The target is a bacterial protein of the TfoX/Sxy family, possibly a single domain of it. The site in question is formed mostly by beta strands and their neighboring loops.

Target sequence: MAQAPDSDFIAHLLEMLEPLGGVSAKRMFGGHGFFRDGLMFGLVADGVFYLKVDQENAADFEEKGLPPFSYEKKDGKVFAMSYRQCPEEALESPLVMKRWAAAAFEAAMRAKQKSPKKPSRTPRNSKP

The binder is a nanobody, whose main recognition loops are CDR1, CDR2 and CDR3. Its residues are numbered sequentially, not by an antibody scheme.

Starting sequence: QVQLVESGGGLVQAGDSLTLSCAASGRTSSISEVGWFRQHPGKEREFVASIHVFADITYYADSVKGRFTISRDDVKNMVYLQMNSLKPEDTAVYYCAAKRILRGGRRRNEYVYWGQGTQVTVSS

In silico complex, binder last:
Amino acid sequence: MAQAPDSDFIAHLLEMLEPLGGVSAKRMFGGHGFFRDGLMFGLVADGVFYLKVDQENAADFEEKGLPPFSYEKKDGKVFAMSYRQCPEEALESPLVMKRWAAAAFEAAMRAKQKSPKKPSRTPRNSKP
Amino acid sequence: QVQLVESGGGLVQAGDSLTLSCAASGRTSSISEVGWFRQHPGKEREFVASIHVFADITYYADSVKGRFTISRDDVKNMVYLQMNSLKPEDTAVYYCAAKRILRGGRRRNEYVYWGQGTQVTVSS
């Protein structure tokens, strides 16, 4: 019980993320979300750590061929999730992780600035 | 393996509300999206609603928009379908279903885990 693989990996990631500062991990169904200042910038699903991506930081991920987190196809359109796999070198170095995670957090901040005002208690009832 | 178990079905009158629950167990870390489907007597299953695990994204079929709400409990691995203003045409067996996480840019994204279903009957 004290040595569950996901819990060890989450603890390792928090250690690697220490130089960024202010990071917490929260359960999200069977995975985890990684937050700073109330914004999710990373997630773990099925043992893989993913970082938030937008147009400003996508080139670094594309250069390394880092795959996106799952696709969704409701109406035949392809919508890539705005997360891509964290490079392996960041998993082993807090300084490398800080660079990648800081860029992911900046992407999360940009996404929040672009969001229209949302009713805090109203369920969403729309398609993208 | 993932197991999905629905509950909360029953017999209600038109205009009533009902909440369905879906409990996920097993390798739930492999789930990316949970949805509800329903099957009317003699008909094929149809999509009702879905919710993403890691994003604030939900989808609803046109026939239930404004009446049904899908939500999740991330700690208990539960997904709920709140059904308001029920109509006789909502009578069906309701199924919980889940998509597994797909890696790399693959486009196939389908519901591979299914529950046994729960009956909802709405009388006039």
């Amino acid at each position: 019980m004290a040595q569950a693989p996901d819990s060890d990996f989450i603890a390792h990631l928090l250690e690697m993320l220490e130089p960024l500062g202010g990071v917490s991990a929260k359960r999200m169904f069977g995975g985890h979300g990684f937050f700073r200042d109330g914004l999710m910038f990373g997630l773990v699903a099925d043992g893989v750590f993913y970082l938030k991506v937008d147009q400003e930081n996508a080139a670094d991920f594309e250069e390394k061929g880092l795959p996106p987190f799952s696709y969704e196809k409701k109406d035949g359109k392809v919508f890539a999730m705005s997360y891509r796999q964290c490079p392996e070198e960041a998993l082993e170095s807090p300084l490398v992780m800080k660079r990648w995670a800081a860029a992911a957090f900046e992407a999360a901040m940009r996404a929040k600035q672009k969001s229209p005002k949302k009713p805090s208690r109203t369920p969403r009832n729309s398609k993208p | 393996q993932v197991q999905l178990v629905e509950s909360g079905g029953g017999l209600v009158q038109a205009g009533d509300s009902l909440t369905l629950s879906c409990a996920a167990s097993g390798r739930t870390s492999s789930i990316s999206e949970v949805g509800w489907f329903r099957q009317h007597p003699g008909k094929e299953r149809e999509f009702v609603a879905s919710i993403h695990v890691f994003a604030d994204i939900t989808y609803y079929a046109d026939s239930v928009k404004g009446r049904f709400t899908i939500s999740r409990d991330d700690v208990k691995n539960m997904v709920y379908l709140q059904m308001n203003s029920l109509k006789p045409e909502d009578t069906a067996v309701y199924y919980c279903a889940a998509k597994r996480i797909l890696r790399g840019g693959r486009r196939r994204n389908e519901y591979v885990y299914w529950g046994q279903g729960t009956q909802v009957t709405v009388s006039s």

All structures and outcomes here are predictions, and none has been checked in the lab. Each round makes replacements in the current lead, initially the starting design, which has no reliably modelled position on the target.

What happens when serine 30 to glutamate (CDR1), phenylalanine 54 to glutamate (CDR2) and asparagine 109 to aspartate (CDR3) go in together?

Result: The variant ranks lower. It adds negative charge to every loop, but with neither design confidently placed, no contact explains the loss.

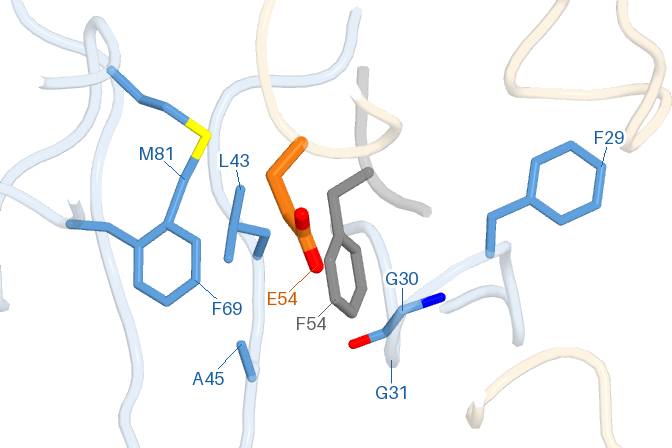
Phenylalanine 54 to glutamate near target Phe29, Leu43 and Phe69, with the old side chain gray, the new one orange and target residues blue. The close-ups each come from a single predicted structure, whose polar contacts are dashed; the text counts only contacts that most of the models share.

How about valine 53 to leucine and tyrosine 59 to glutamine in CDR2, plus asparagine 109 to phenylalanine?

Result: The set is computed to be unfavorable. The pose stays uncertain, and no single replacement can be blamed.

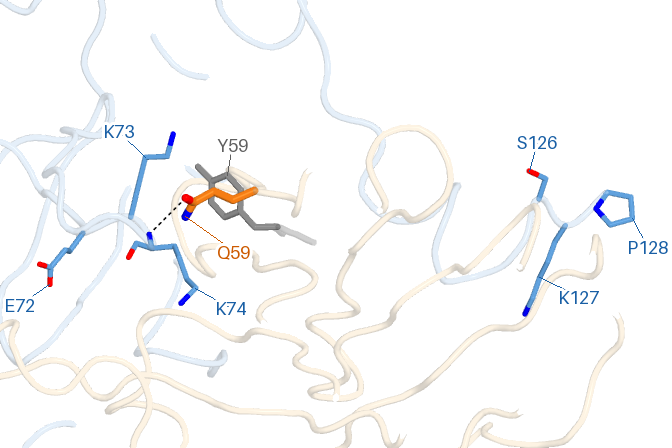
Tyrosine 59 to glutamine near target Glu72, Lys73 and Lys74.

What does serine 29 to arginine do in CDR1?

Result: It is a predicted loss. The long, positive side chain brings no dependable pose from which to read a cause.

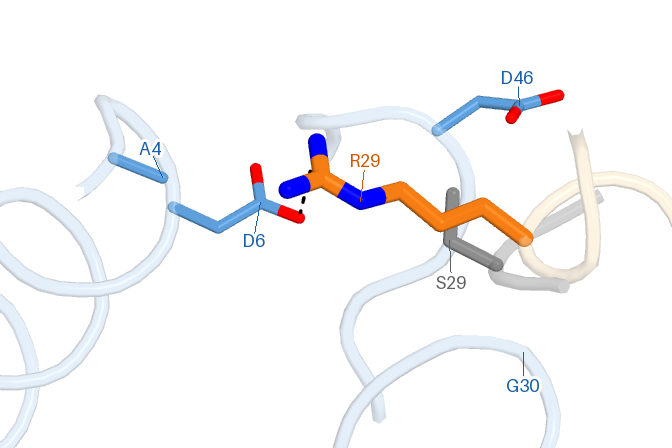
Serine 29 to arginine near target Asp6 and Asp46.

And isoleucine 31 to serine, in the same loop?

Result: This is expected to hurt. It removes hydrophobic bulk, though the unsettled placement leaves the reason open.

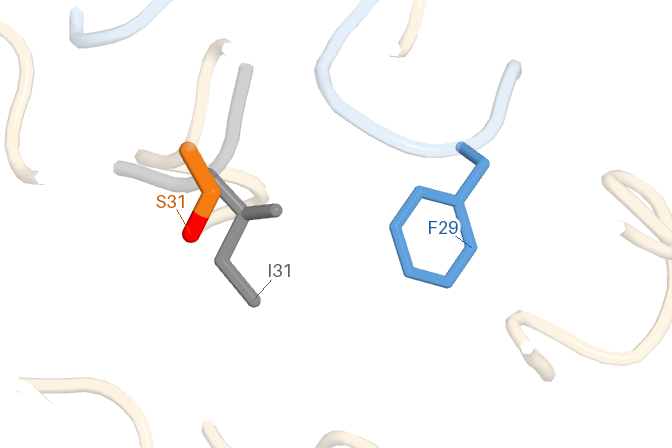
Isoleucine 31 to serine beside target Phe29.

How does tyrosine 111 to histidine fare in CDR3?

Result: It ranks higher and becomes the current lead. The nanobody now has a credible pose, yet His111 makes no consistent contact with the target, so the benefit may be indirect.

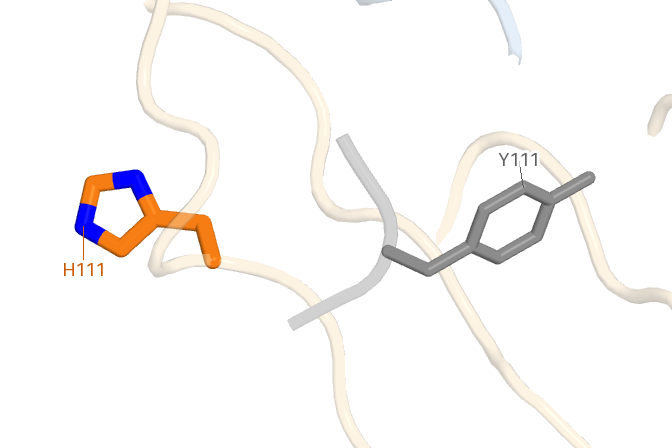
Tyrosine 111 to histidine, with the old binder laid onto the new pose and no target residue close enough to draw.

What comes of threonine 28 to serine in CDR1?

Result: The predicted loss is large. The binder's Thr28 rests against target Phe29, and with serine the pose becomes unreliable. The missing methyl group may support that contact or the loop's shape.

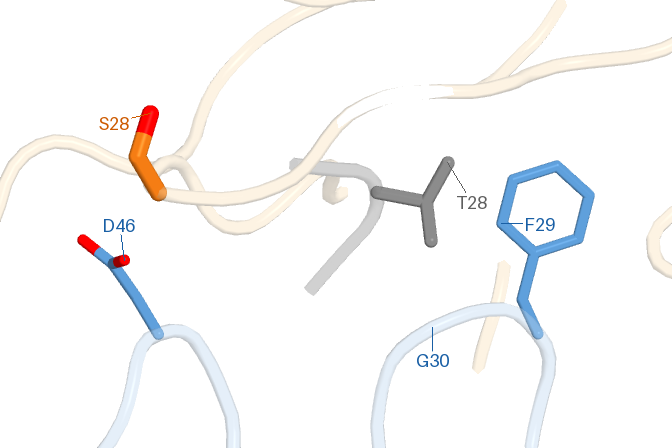
Threonine 28 to serine, laid onto the earlier pose, near target Phe29 and Asp46.

What about tyrosine 59 to tryptophan?

Result: The ranking is essentially unchanged, and the lead keeps tyrosine. The binder's Tyr59 lies against target Lys74, while tryptophan only grazes target Tyr71 in a shifted pose. The larger ring seems to add little.

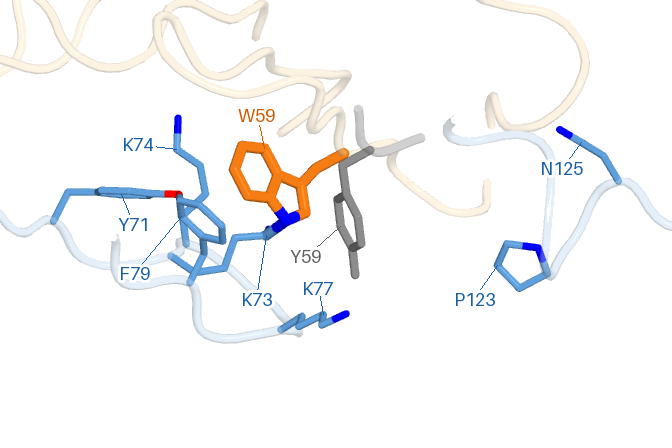
Tyrosine 59 to tryptophan near target Tyr71 and Lys74.

What follows from combining serine 30 to arginine, histidine 52 to methionine (CDR2) and arginine 100 to isoleucine (CDR3)?

Result: A predicted gain, and all three are carried forward. Arg30 and Met52 keep their predecessors' partners, target Asp46 and Tyr71 respectively, while position 100 goes from brushing Asp46 to brushing Tyr71. The binder's framework Asp74 gains contact with target Arg27 but loses a backbone hydrogen bond to target Phe29. Positive charge near Asp46 is plausible chemistry, but the credit cannot be divided.

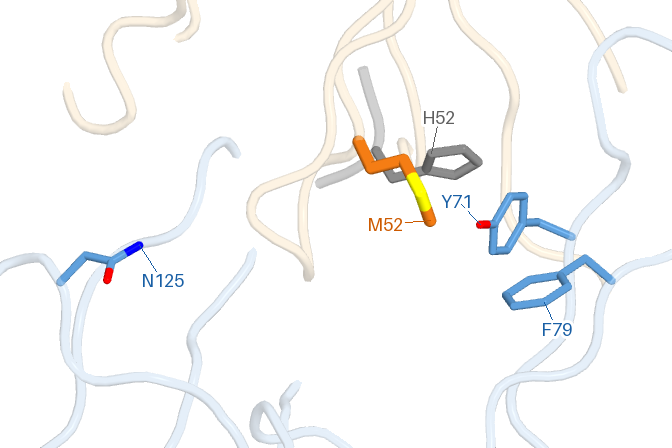
Histidine 52 to methionine near target Tyr71 and Phe79.

How does isoleucine 101 to leucine play out in CDR3?

Result: It ranks lower. Isoleucine touches target Ala45 and Phe69, and leucine keeps only Phe69. The binder also loses its Arg103 salt bridge to target Asp46 and its Asp74 contact with target Arg27. Moving the side chain's branch point may unsettle the loop.

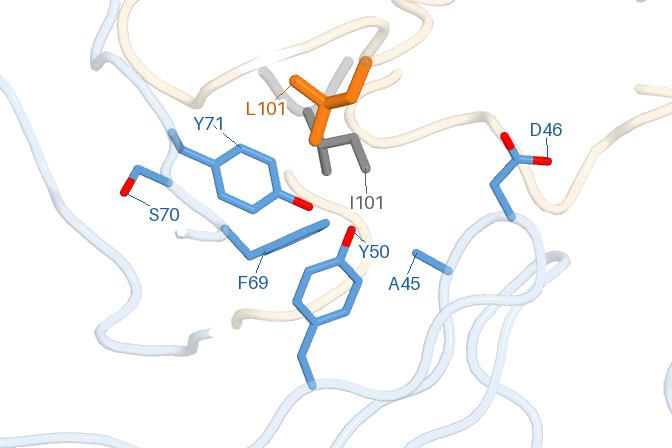
Isoleucine 101 to leucine near target Ala45, Asp46 and Phe69.

What of valine 34 to alanine (CDR1), valine 53 to tryptophan and tyrosine 59 to phenylalanine together?

Result: The combination is computed to be unfavorable. The nanobody docks differently, with Phe59 against target Met28, Gly30, Leu43, Ala45 and Phe69, where the lead's Tyr59 has no stable partner. Meanwhile Ala34 hardly reaches target Phe29, which valine leans on, and Trp53 gives up valine's hold on target Met28 and Phe29. The new packing apparently fails to make up for the old.

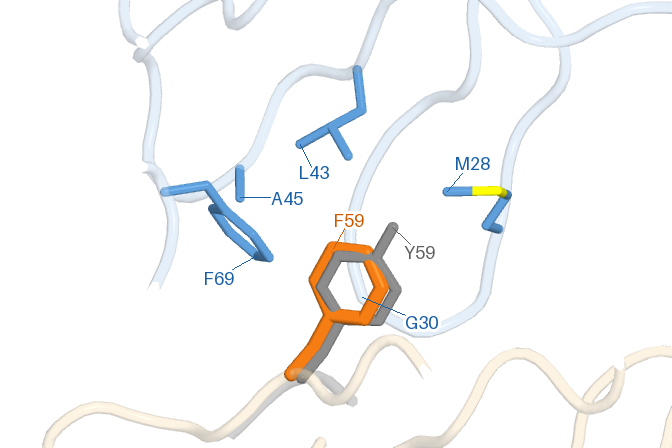
Tyrosine 59 to phenylalanine, with the old binder laid onto the new pose, near target Met28, Leu43 and Phe69.

What is the effect of phenylalanine 54 to leucine?

Result: The variant is predicted to bind far more weakly. The binder's Phe54 nestles among target Met28, Gly31, Leu43, Ala45 and Phe69, a largely hydrophobic patch. With the smaller leucine, the model cannot place the nanobody reliably.

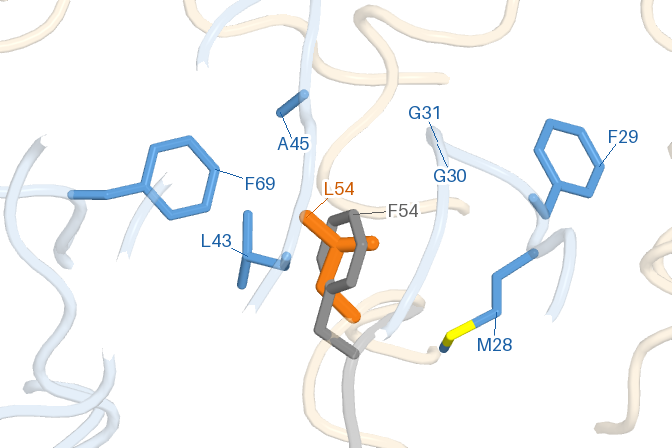
Phenylalanine 54 to leucine among target Met28, Leu43, Ala45 and Phe69.

And phenylalanine 54 to methionine?

Result: This ranks far lower. Methionine is hydrophobic and flexible, yet the pose again becomes uncertain. The patch seems to need the broad, rigid face of a ring.

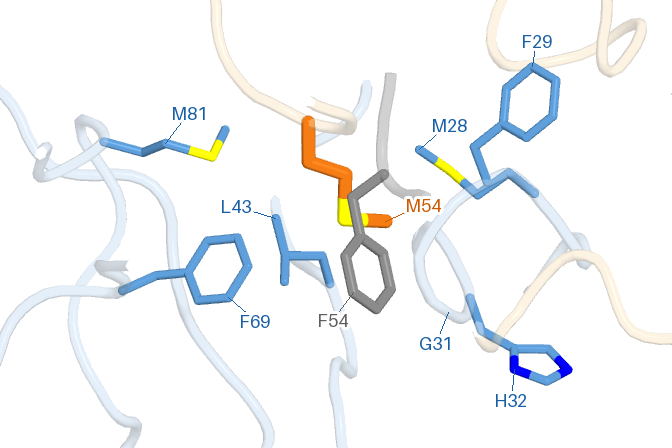
Phenylalanine 54 to methionine among target Met28, Leu43 and Phe69.

What does isoleucine 101 to valine bring?

Result: It is expected to help, and valine joins the lead. It keeps target Phe69 and drops Ala45, as leucine does, so losing Ala45 alone cannot explain leucine's result. The binder's Glu33 now meets target Tyr71 and forms a salt bridge with target Lys73, while its Met52 reaches target Phe79. Valine shares isoleucine's branching next to the backbone and may preserve the loop's shape while letting neighbors approach.

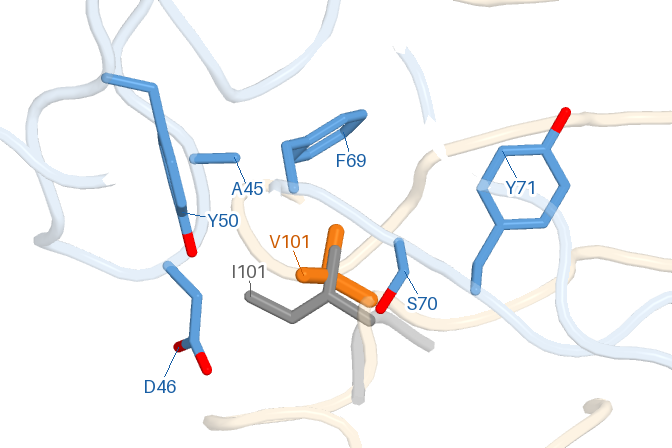
Isoleucine 101 to valine near target Ala45, Phe69 and Tyr71.

How does serine 32 to alanine do in CDR1?

Result: It brings a large predicted gain and is kept. Serine touches target Tyr71, whereas alanine sits against both Tyr71 and Phe69, although the binder's Lys99 loses contact with target Lys73. A methyl group probably suits these aromatic rings better than a hydroxyl, which is costly to bury without a partner.

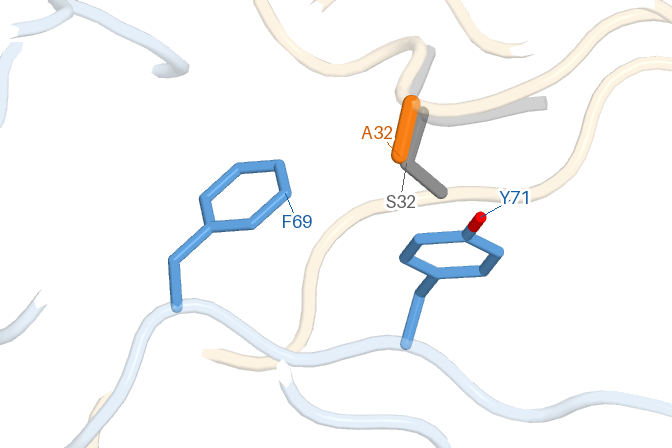
Serine 32 to alanine beside target Phe69 and Tyr71.

What happens with alanine 32 to phenylalanine?

Result: It is computed to be strongly unfavorable. The ring keeps target Phe69 but loses Tyr71, and the pose shifts. The binder's Arg30 gains a salt bridge to target Asp46, but its Glu33 parts from target Tyr71 and Lys73, and its Met52 from target Phe79. The ring is probably too bulky.

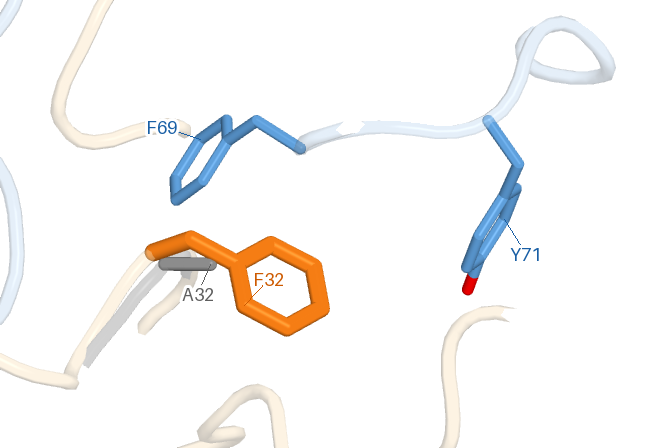
Alanine 32 to phenylalanine, with the old binder laid onto the new pose, beside target Phe69 and Tyr71.

What about the reversal, histidine 111 to tyrosine?

Result: The design ranks much lower. In the current lead, His111 touches and hydrogen-bonds to target Glu72, while tyrosine finds no lasting partner. The pose shifts: the binder's Ala32 leaves target Phe69 and its Glu33 leaves target Tyr71, which instead contacts Met52 and hydrogen-bonds to Ala32's backbone. Histidine's compact, polar ring appears to help hold the arrangement.

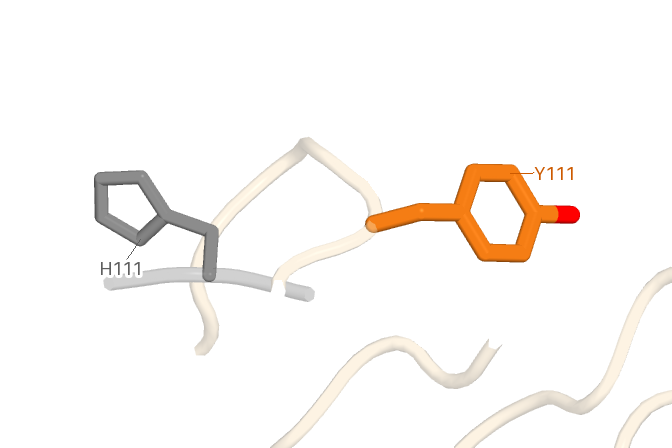
Histidine 111 to tyrosine, with the old binder laid onto the new pose and no target residue close enough to draw.

Where does alanine 32 to isoleucine lead?

Result: To a large predicted loss. Isoleucine still touches target Phe69 and Tyr71, but the binder's Glu33 loses target Tyr71 and Lys73, and its Phe54 loses target Met81. The extra bulk likely props the surfaces apart.

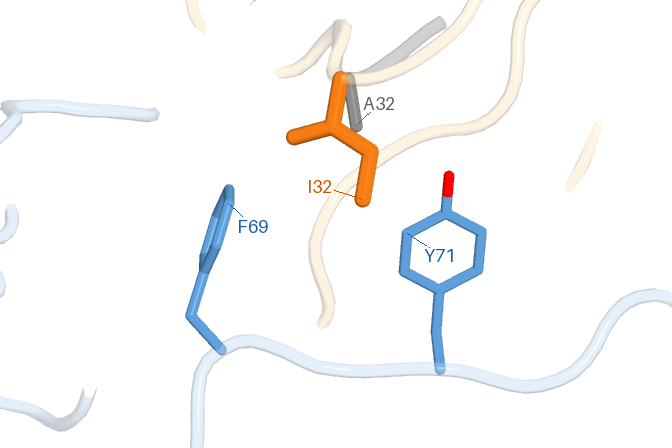
Alanine 32 to isoleucine beside target Phe69 and Tyr71.

The best design overall carries Arg30, Ala32, Met52, Ile100, Val101 and His111. It ranks far above the start and has a confidently predicted interface.

Final sequence: QVQLVESGGGLVQAGDSLTLSCAASGRTSRIAEVGWFRQHPGKEREFVASIMVFADITYYADSVKGRFTISRDDVKNMVYLQMNSLKPEDTAVYYCAAKIVLRGGRRRNEHVYWGQGTQVTVSS

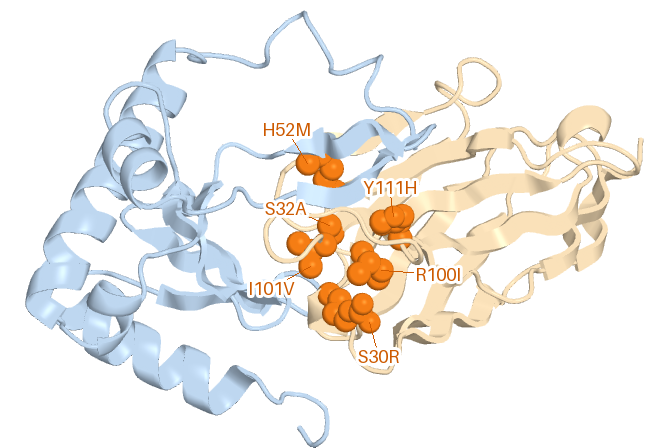
The final complex, with the target pale blue, the binder pale orange and side chains that differ from the start as orange spheres.

So what does this target want? The predictions favor a closely fitted hydrophobic center: an aromatic ring at binder position 54 for the patch around target Met28, Leu43 and Phe69, a tiny nonpolar alanine at 32 against target Phe69 and Tyr71, and a compact valine at 101. The binder's Ile31, Val34 and Val53 surround target Phe29, and its Met52 covers target Phe79 and Met81.

Around that center, the models favor polar partners: binder His111 for target Glu72, Glu33 for target Tyr71 and Lys73, and Arg103 for target Asp46. Of these, only histidine is probed by replacement. The predictions argue against bulk at binder position 32, leucine or methionine at 54, leucine at 101, tyrosine at 111 and trimming Thr28 to serine.